Target, a bacterial SCP2 domain-containing protein: MPVAEIFDKMKSNFNSDAASDLDLVFQFNIEDADNYYLVIKDGNCDLTQGDHDDPSVTLIMDSSTLQGIVTGEVDGMQAFMAGNLKAEGDMMLATKLGELFSMG

Starting design, a 66-residue minibinder: MSARERARRILRRQEENIRIFEEMLRRAEEEAESEEDEERVEFLRKGLFILRVLHMITPIVNKDNN

Here is the predicted structure of the unmutated complex.
């Protein structure tokens, strides 16, 4: 599954009810492909290809790692321990991300 | 094995990994006294955050929309 399709599916299944009071930007840095960011504001989710100037949280991984995790070919815990998954930014906002997608 | 059953197995493995990190973090927070201990706590927090994001993404991208 191409990385662009993964992000398209994320946008399609966004739960706007949980996001009504959120104002944040998630940057996804895909080391060997195009980067994407999600702007979540006022119950809306806007997916854009590229780099945001001031993301709230940045997730860093390569395309094979992202693809492998969602297909089950790569174990996420092992990938994180090996340094193949990284995160930067405000980790307190991480809880809000969980609410946005898990209510879907 | 069906696609739904395969996705369920993936999600169960991810849930197990999350529980492992949750327990490691709980113990690390209880025992943290030094700056090195706090760095380990932050490492585990980042790991748990990433695992939760990936766990939320996996069913979304594996949803049978077709």
């Amino acid at each position: 599954m191409p990385v662009a399709e993964i992000f398209d599916k994320m946008k399609s299944n966004f739960n706007s009810d949980a996001a009504s009071d959120l104002d944040l930007v998630f940057q996804f840095n895909i080391e060997d492909a195009d980067n994407y960011y999600l702007v979540i504001k006022d119950g809306n989710c806007d997916l854009t290809q590229g780099d945001h100037d001031d993301p709230s949280v940045t997730l860093i991984m390569d395309s094979s790692t992202l693809q492998g995790i969602v297909t089950g070919e790569v174990d996420g815990m092992q990938a994180f321990m090996a340094g193949n998954l990284k995160a930067e930014g405000d980790m307190m906002l991480a809880t809000k991300l969980g609410e946005l997608f898990s209510m879907g | 094995m069906s696609a739904r059953e395969r996705a369920r197995r993936i999600l169960r493995r991810q849930e197990e990994n999350i529980r492992i990190f949750e327990e490691m973090l709980r113990r690390a927070e209880e025992e943290a006294e030094s700056e090195e201990d706090e760095e380990r706590v932050e490492f585990l927090r980042k790991g748990l955050f990433i695992l939760r994001v990936l766990h939320m993404i996996t069913p979304i991208v594996n949803k049978d929309n077709n």

In the starting model, the binder's second helix lay along a largely hydrophobic site that included target Met10, Leu59, Phe80, Ala87 and Phe101. Its first helix met target Thr71, Gly72, Asp75 and Met77. All structures and changes in binding described here were computed, and none was checked by measurement. Each variant was compared with the reference, meaning the best design up to that point.

## Variant 1: I10N, K46L

Binder Ile10 had rested on target Thr71 and Gly72, and Lys46 on target Phe80 and Met91. Bearing I10N and K46L, the binder was predicted to bind less strongly. Asn10 hydrogen-bonded to the target backbone at Ile69 and Val70, and Leu46 added target Ala87. The new hydrogen bonds may not have repaid the cost of stripping water from an amide.

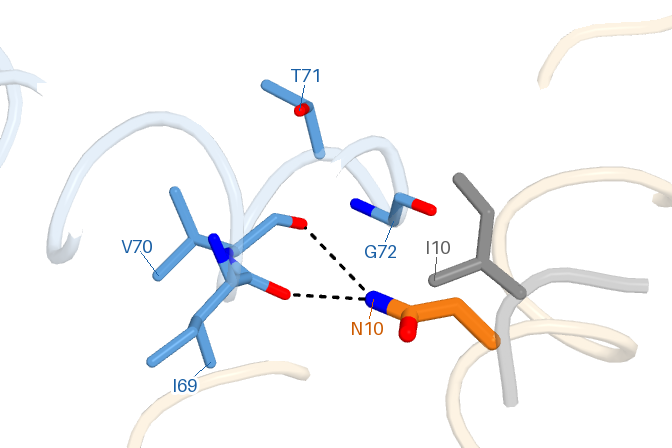
I10N beside target Ile69, Val70, Thr71 and Gly72, with the old side chain gray, the new one orange and target residues blue. These views use one predicted model apiece and draw its polar contacts as dashes; some don't hold up in repeat predictions, and the text doesn't count them.

## Variant 2: F21Y, F43R, G47L, I50E

Binder Phe21, Phe43 and Ile50 had all packed against target Phe80, which Gly47 only grazed. Predicted binding after these substitutions was greatly reduced. No reliable pose emerged, plausibly because two charges and extra bulk had entered a hydrophobic cluster.

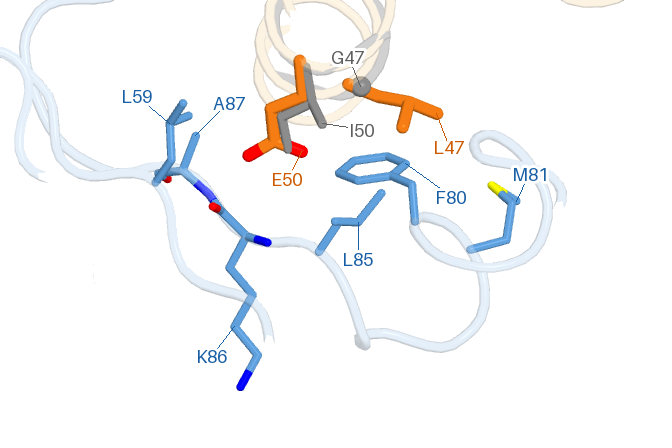
I50E and G47L, overlaid on the reference pose near target Phe80, Leu85 and Ala87.

## Variant 3: F21H, F43V

Binder Phe21 had touched target Met77 and Phe80, and Phe43 target Phe80 and Met81. F21H with F43V was predicted to destabilize the complex severely. The binder could not be placed with confidence. Polar histidine and short valine probably covered this patch poorly.

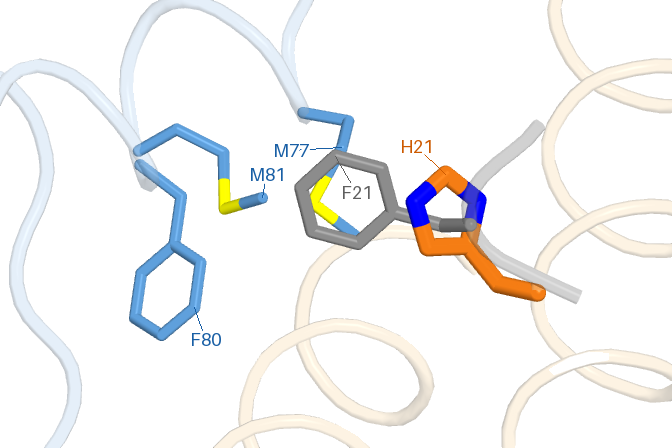
F21H near target Met77, Phe80 and Met81.

## Variant 4: F21M, F43Y, M56G, I60L

The same two phenylalanines changed along with binder Met56, which had touched target Phe101, and Ile60, which had touched target Met10 and Asn13. With these substitutions the binder was predicted to bind more strongly, and it became the reference.

Met21 and Tyr43 kept their predecessors' partners. Gly56 scarcely reached target Phe101, but binder Leu60 and Ile57 now packed against that ring. This repacking may have helped, although no substitution was tested alone.

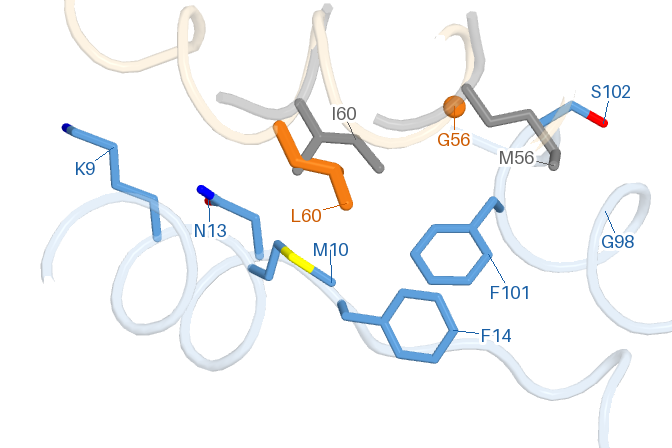
I60L and M56G near target Met10, Asn13 and Phe101.

## Variant 5: R13G, K46R, F49Y, L54I

Binder Arg13 had grazed target Asp75, Lys46 and Phe49 had shared target Ala87 and Met91, and Leu54 had met target Ile69 and Leu85. Computed binding after the four substitutions fell sharply. Gly13 made no steady contact, Arg46 only faint ones, and Tyr49 lost target Phe26, while Ile54 kept its partners. A helix-loosening glycine or a buried hydroxyl could have been responsible.

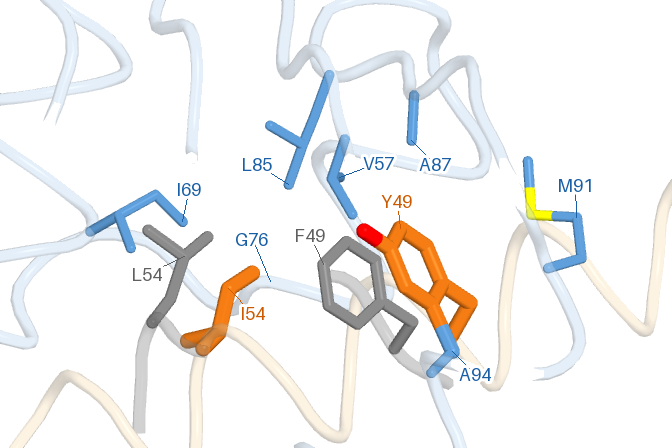
F49Y and L54I near target Val57, Ile69, Leu85 and Ala94.

## Variant 6: R13A, V53I

Binder Arg13 had brushed target Asp75, and Val53 had sat against target Phe26 and Leu59. The modelled outcome of R13A with V53I was a much less stable complex. Ala13 had no lasting contact. Ile53 kept both partners, but binder Phe49, Ile50 and Ile57 all lost packing, suggesting that the extra carbon propped the helix away.

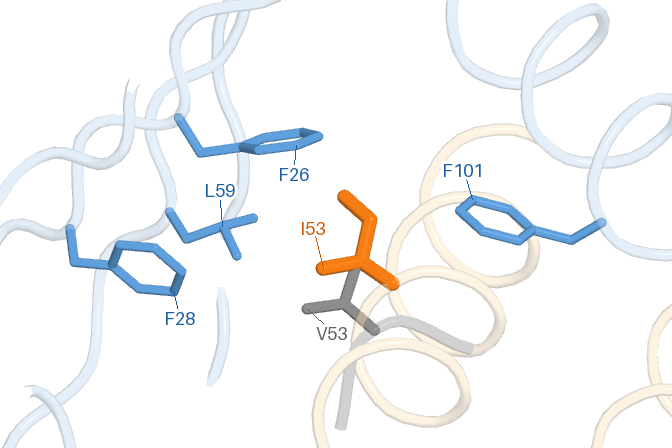
V53I near target Phe26, Phe28, Leu59 and Phe101.

## Variant 7: V53I, V61L

V53I was next paired with a substitution at binder Val61, which had touched target Ile6, Lys9 and Val70. Bearing V53I and V61L, the binder was expected to bind less strongly. Ile53 added target Leu97, and Leu61 traded target Ile6 and Lys9 for Met10. Binder Phe49 again lost target Phe26, so larger side chains may have disturbed the fit nearby.

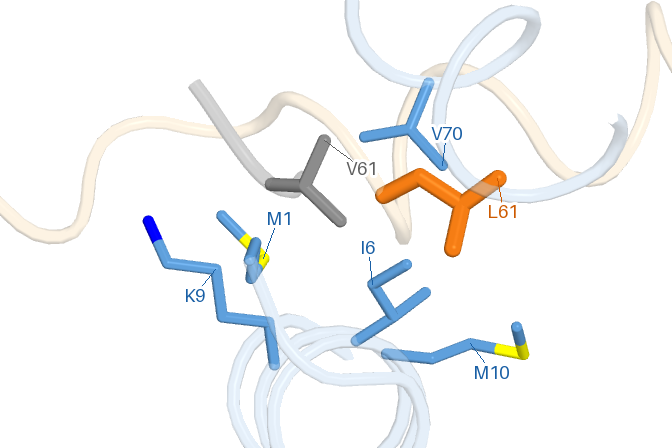
V61L near target Ile6, Lys9, Met10 and Val70.

## Variant 8: K46M, V53W, I57M, K63H

Binder Lys46 had touched target Ala87 and Met91, Val53 target Phe26 and Leu59, and Ile57 target Met10, Phe28 and Phe101. Binder Lys63 had skimmed target Asn13. Predicted binding after these substitutions was far weaker. Trp53 reached as far as target Met61 and Leu66, but Met57 lost both aromatic partners, and binder Phe49 and Ile50 lost contacts. Tryptophan probably overfilled the space.

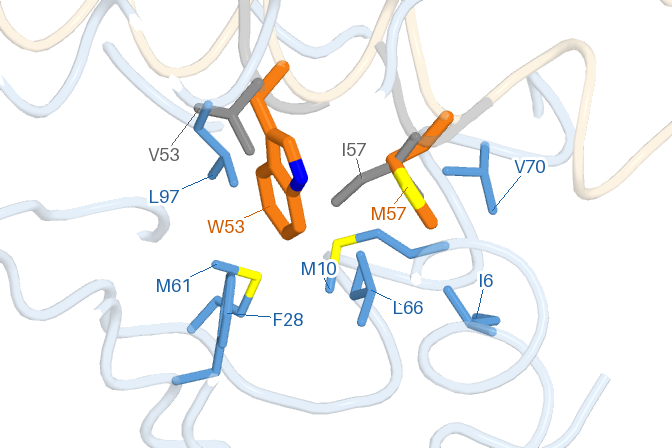
V53W and I57M near target Met10, Phe28, Met61 and Leu66.

## Variant 9: V53K, K63A

Binder Val53 had faced target Phe26 and Leu59, while Lys63 had hardly met target Asn13. V53K with K63A was computed to destabilize the complex greatly. No dependable pose was found. Burying a lysine charge among hydrocarbons was the likelier cause.

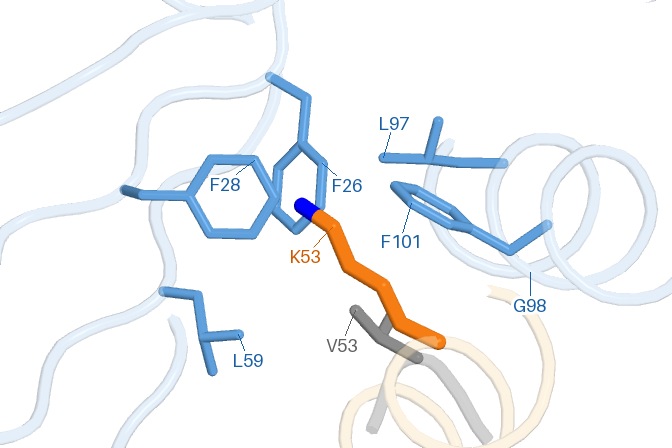
V53K, overlaid on the reference pose near target Phe26, Leu59 and Leu97.

## Variant 10: M21W, F49R, L54V, L60K

Binder Met21 had touched target Met77 and Phe80, and Phe49 a pocket including target Phe26, Val57 and Ala94. Leu54 had met target Ile69, and Leu60 target Met10. With all four replaced, the binder was predicted to bind far less strongly. Its placement was uncertain, perhaps because Arg49 and Lys60 brought charge to hydrophobic surfaces.

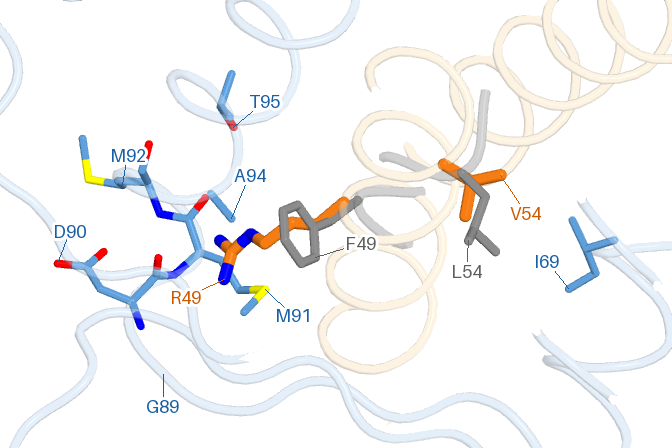
F49R and L54V, overlaid on the reference pose near target Ile69, Met91 and Ala94.

## Variant 11: I50V, V61L

Binder Ile50 had spanned target Leu59, Phe80 and Leu85 through Ala87, and Val61 target Ile6, Lys9 and Val70. Modelled binding after I50V and V61L was reduced. The pose shifted, Val50 lost target Leu59 and Lys86, and Leu61 touched only target Met10. Valine may have underfilled its pocket, though V61L could also explain the result.

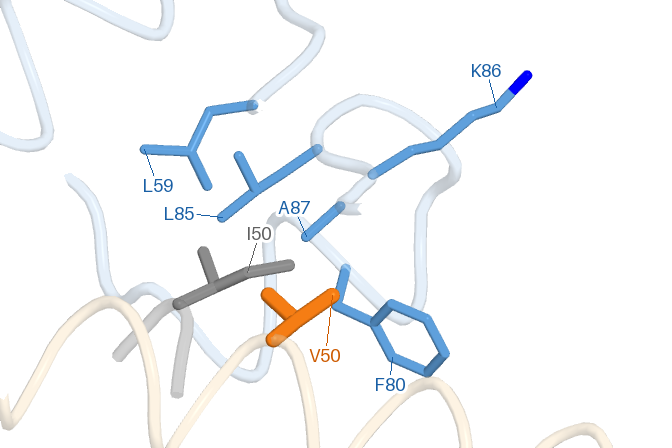
I50V near target Leu59, Phe80, Leu85 and Lys86.

## Variant 12: I10S, L54Y

Binder Ile10 had covered target Thr71 and Gly72, and Leu54 target Ile69 and Leu85. The predicted outcome of I10S with L54Y was strong destabilization. Ser10 made only glancing contact. Tyr54 added target Met61, Leu66 and Val70, but binder Phe49, Ile50 and Val53 lost packing, as if the ring had wedged the helix outward.

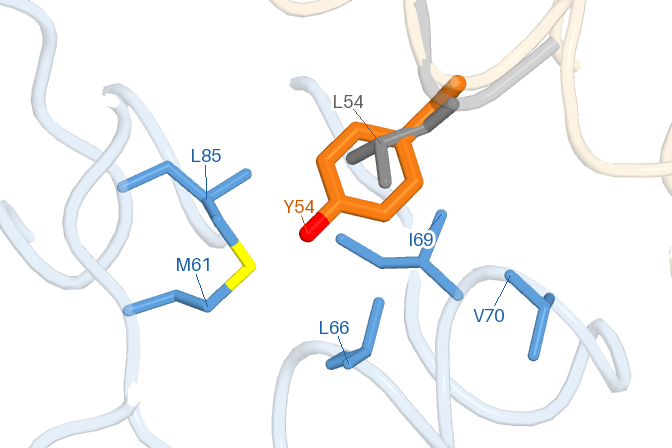
L54Y near target Met61, Leu66, Ile69 and Val70.

## Variant 13: K46R, P59A

Binder Lys46 had lain against target Ala87 and Met91, while Pro59 had no steady target contact. Bearing K46R and P59A, the binder was predicted to bind much more strongly, and it became the reference.

Arg46 touched only target Met91, Ala59 still had no steady partner, and binder Arg52 gained target Gly98. These contacts hardly explained so large a gain. Proline lacks the backbone amide hydrogen that a helix uses for bonding, so alanine may have steadied the second helix, although P59A was never tested alone.

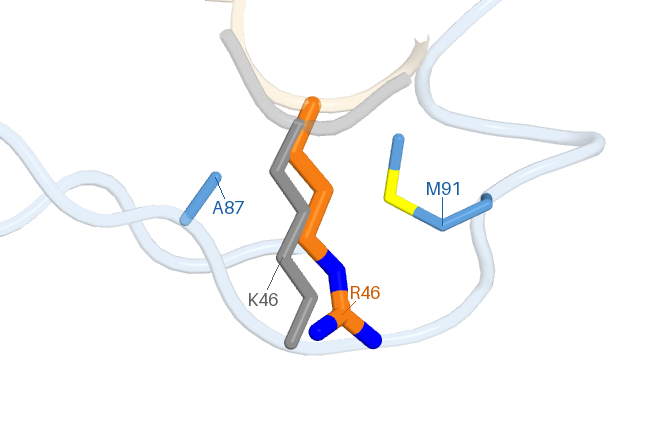
K46R near target Ala87 and Met91.

## Variant 14: R46E, L60I

Binder Arg46 had touched target Met91, and Leu60 target Met10, Asn13 and Phe14. Predicted binding after R46E and L60I was about the same. Glu46 met target Phe80 and hydrogen-bonded to the target's Ala87 backbone. Ile60 exchanged target Met10 for Lys9 and lost a backbone hydrogen bond to target Asn13. Positive charge at position 46 seemed dispensable, unless the two effects cancelled.

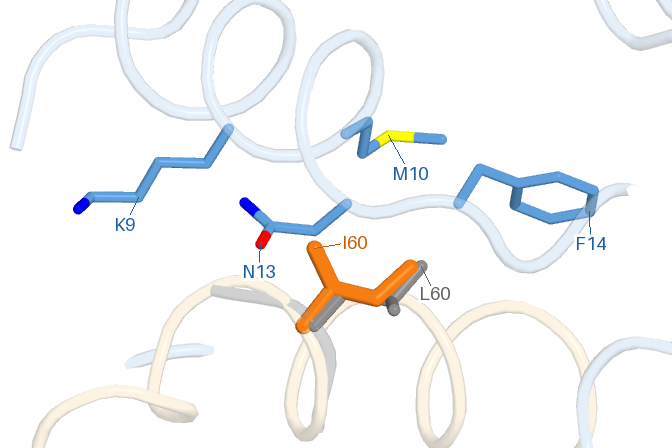
L60I near target Lys9, Met10, Asn13 and Phe14.

## Variant 15: T58I, V61Y

Binder Thr58 had rested on target Val70, and Val61 on target Met1, Ile6 and Lys9. T58I with V61Y was predicted to destabilize the complex markedly. Ile58 moved to target Ile69 and Tyr61 added target Val70 and Asn13, while binder Gln14 lost its hydrogen bond to the target's Ile69 backbone. Crowding was possible, but the contacts gave no clear explanation.

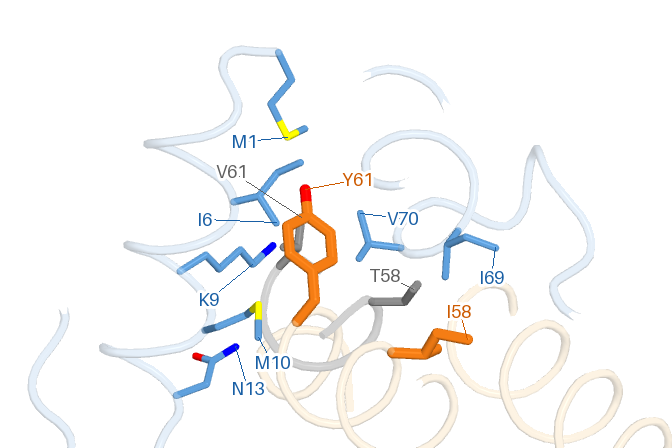
V61Y and T58I near target Met1, Ile6, Ile69 and Val70.

## Variant 16: R13V, G56N

Binder Arg13 had formed a salt bridge with target Asp75, and Gly56 had just reached target Phe101. With R13V and G56N, the binder was expected to bind less strongly. Asn56 packed against that ring, but Val13 could not form the salt bridge, a plausible source of the loss.

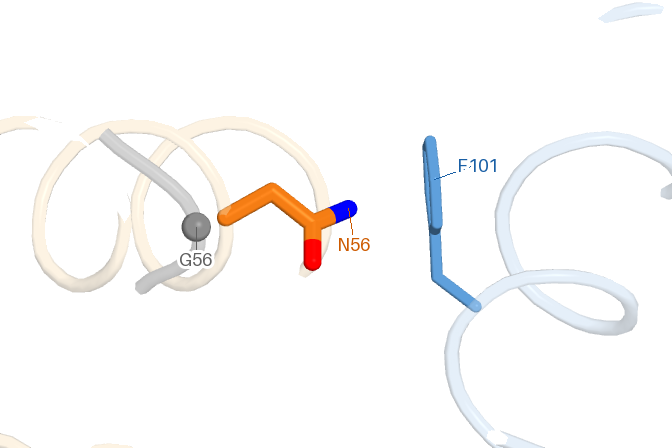
G56N beside target Phe101.

## The resulting design

The best design overall was variant 13, carrying F21M, F43Y, K46R, M56G, P59A and I60L: MSARERARRILRRQEENIRIMEEMLRRAEEEAESEEDEERVEYLRRGLFILRVLHGITALVNKDNN

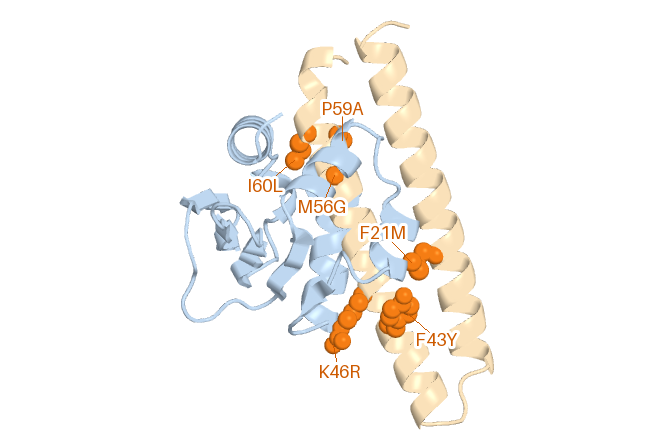
The final complex, with the target pale blue, the binder pale orange and side chains changed from the start as orange spheres.

The predictions favored a proline-free second helix with a closely fitted hydrophobic face: aromatic Phe49 and aliphatic Ile50, Val53, Leu54, Ile57, Leu60 and Val61. Binder Met21 and Tyr43 covered the patch around target Phe80, Ile10 lay on target Thr71 and Gly72, and Arg13 and Asn17 supplied polar partners for target Asp75. Binder position 46 appeared to accept either charge, and position 60 either leucine or isoleucine.

Because substitutions always came in groups, individual preferences remained inferences. The predictions favored keeping Arg13, avoiding charge at binder positions 49, 50 and 53, and adding no bulk at 53, 54 or 61, where larger side chains often touched more of the target while other binder residues lost contact.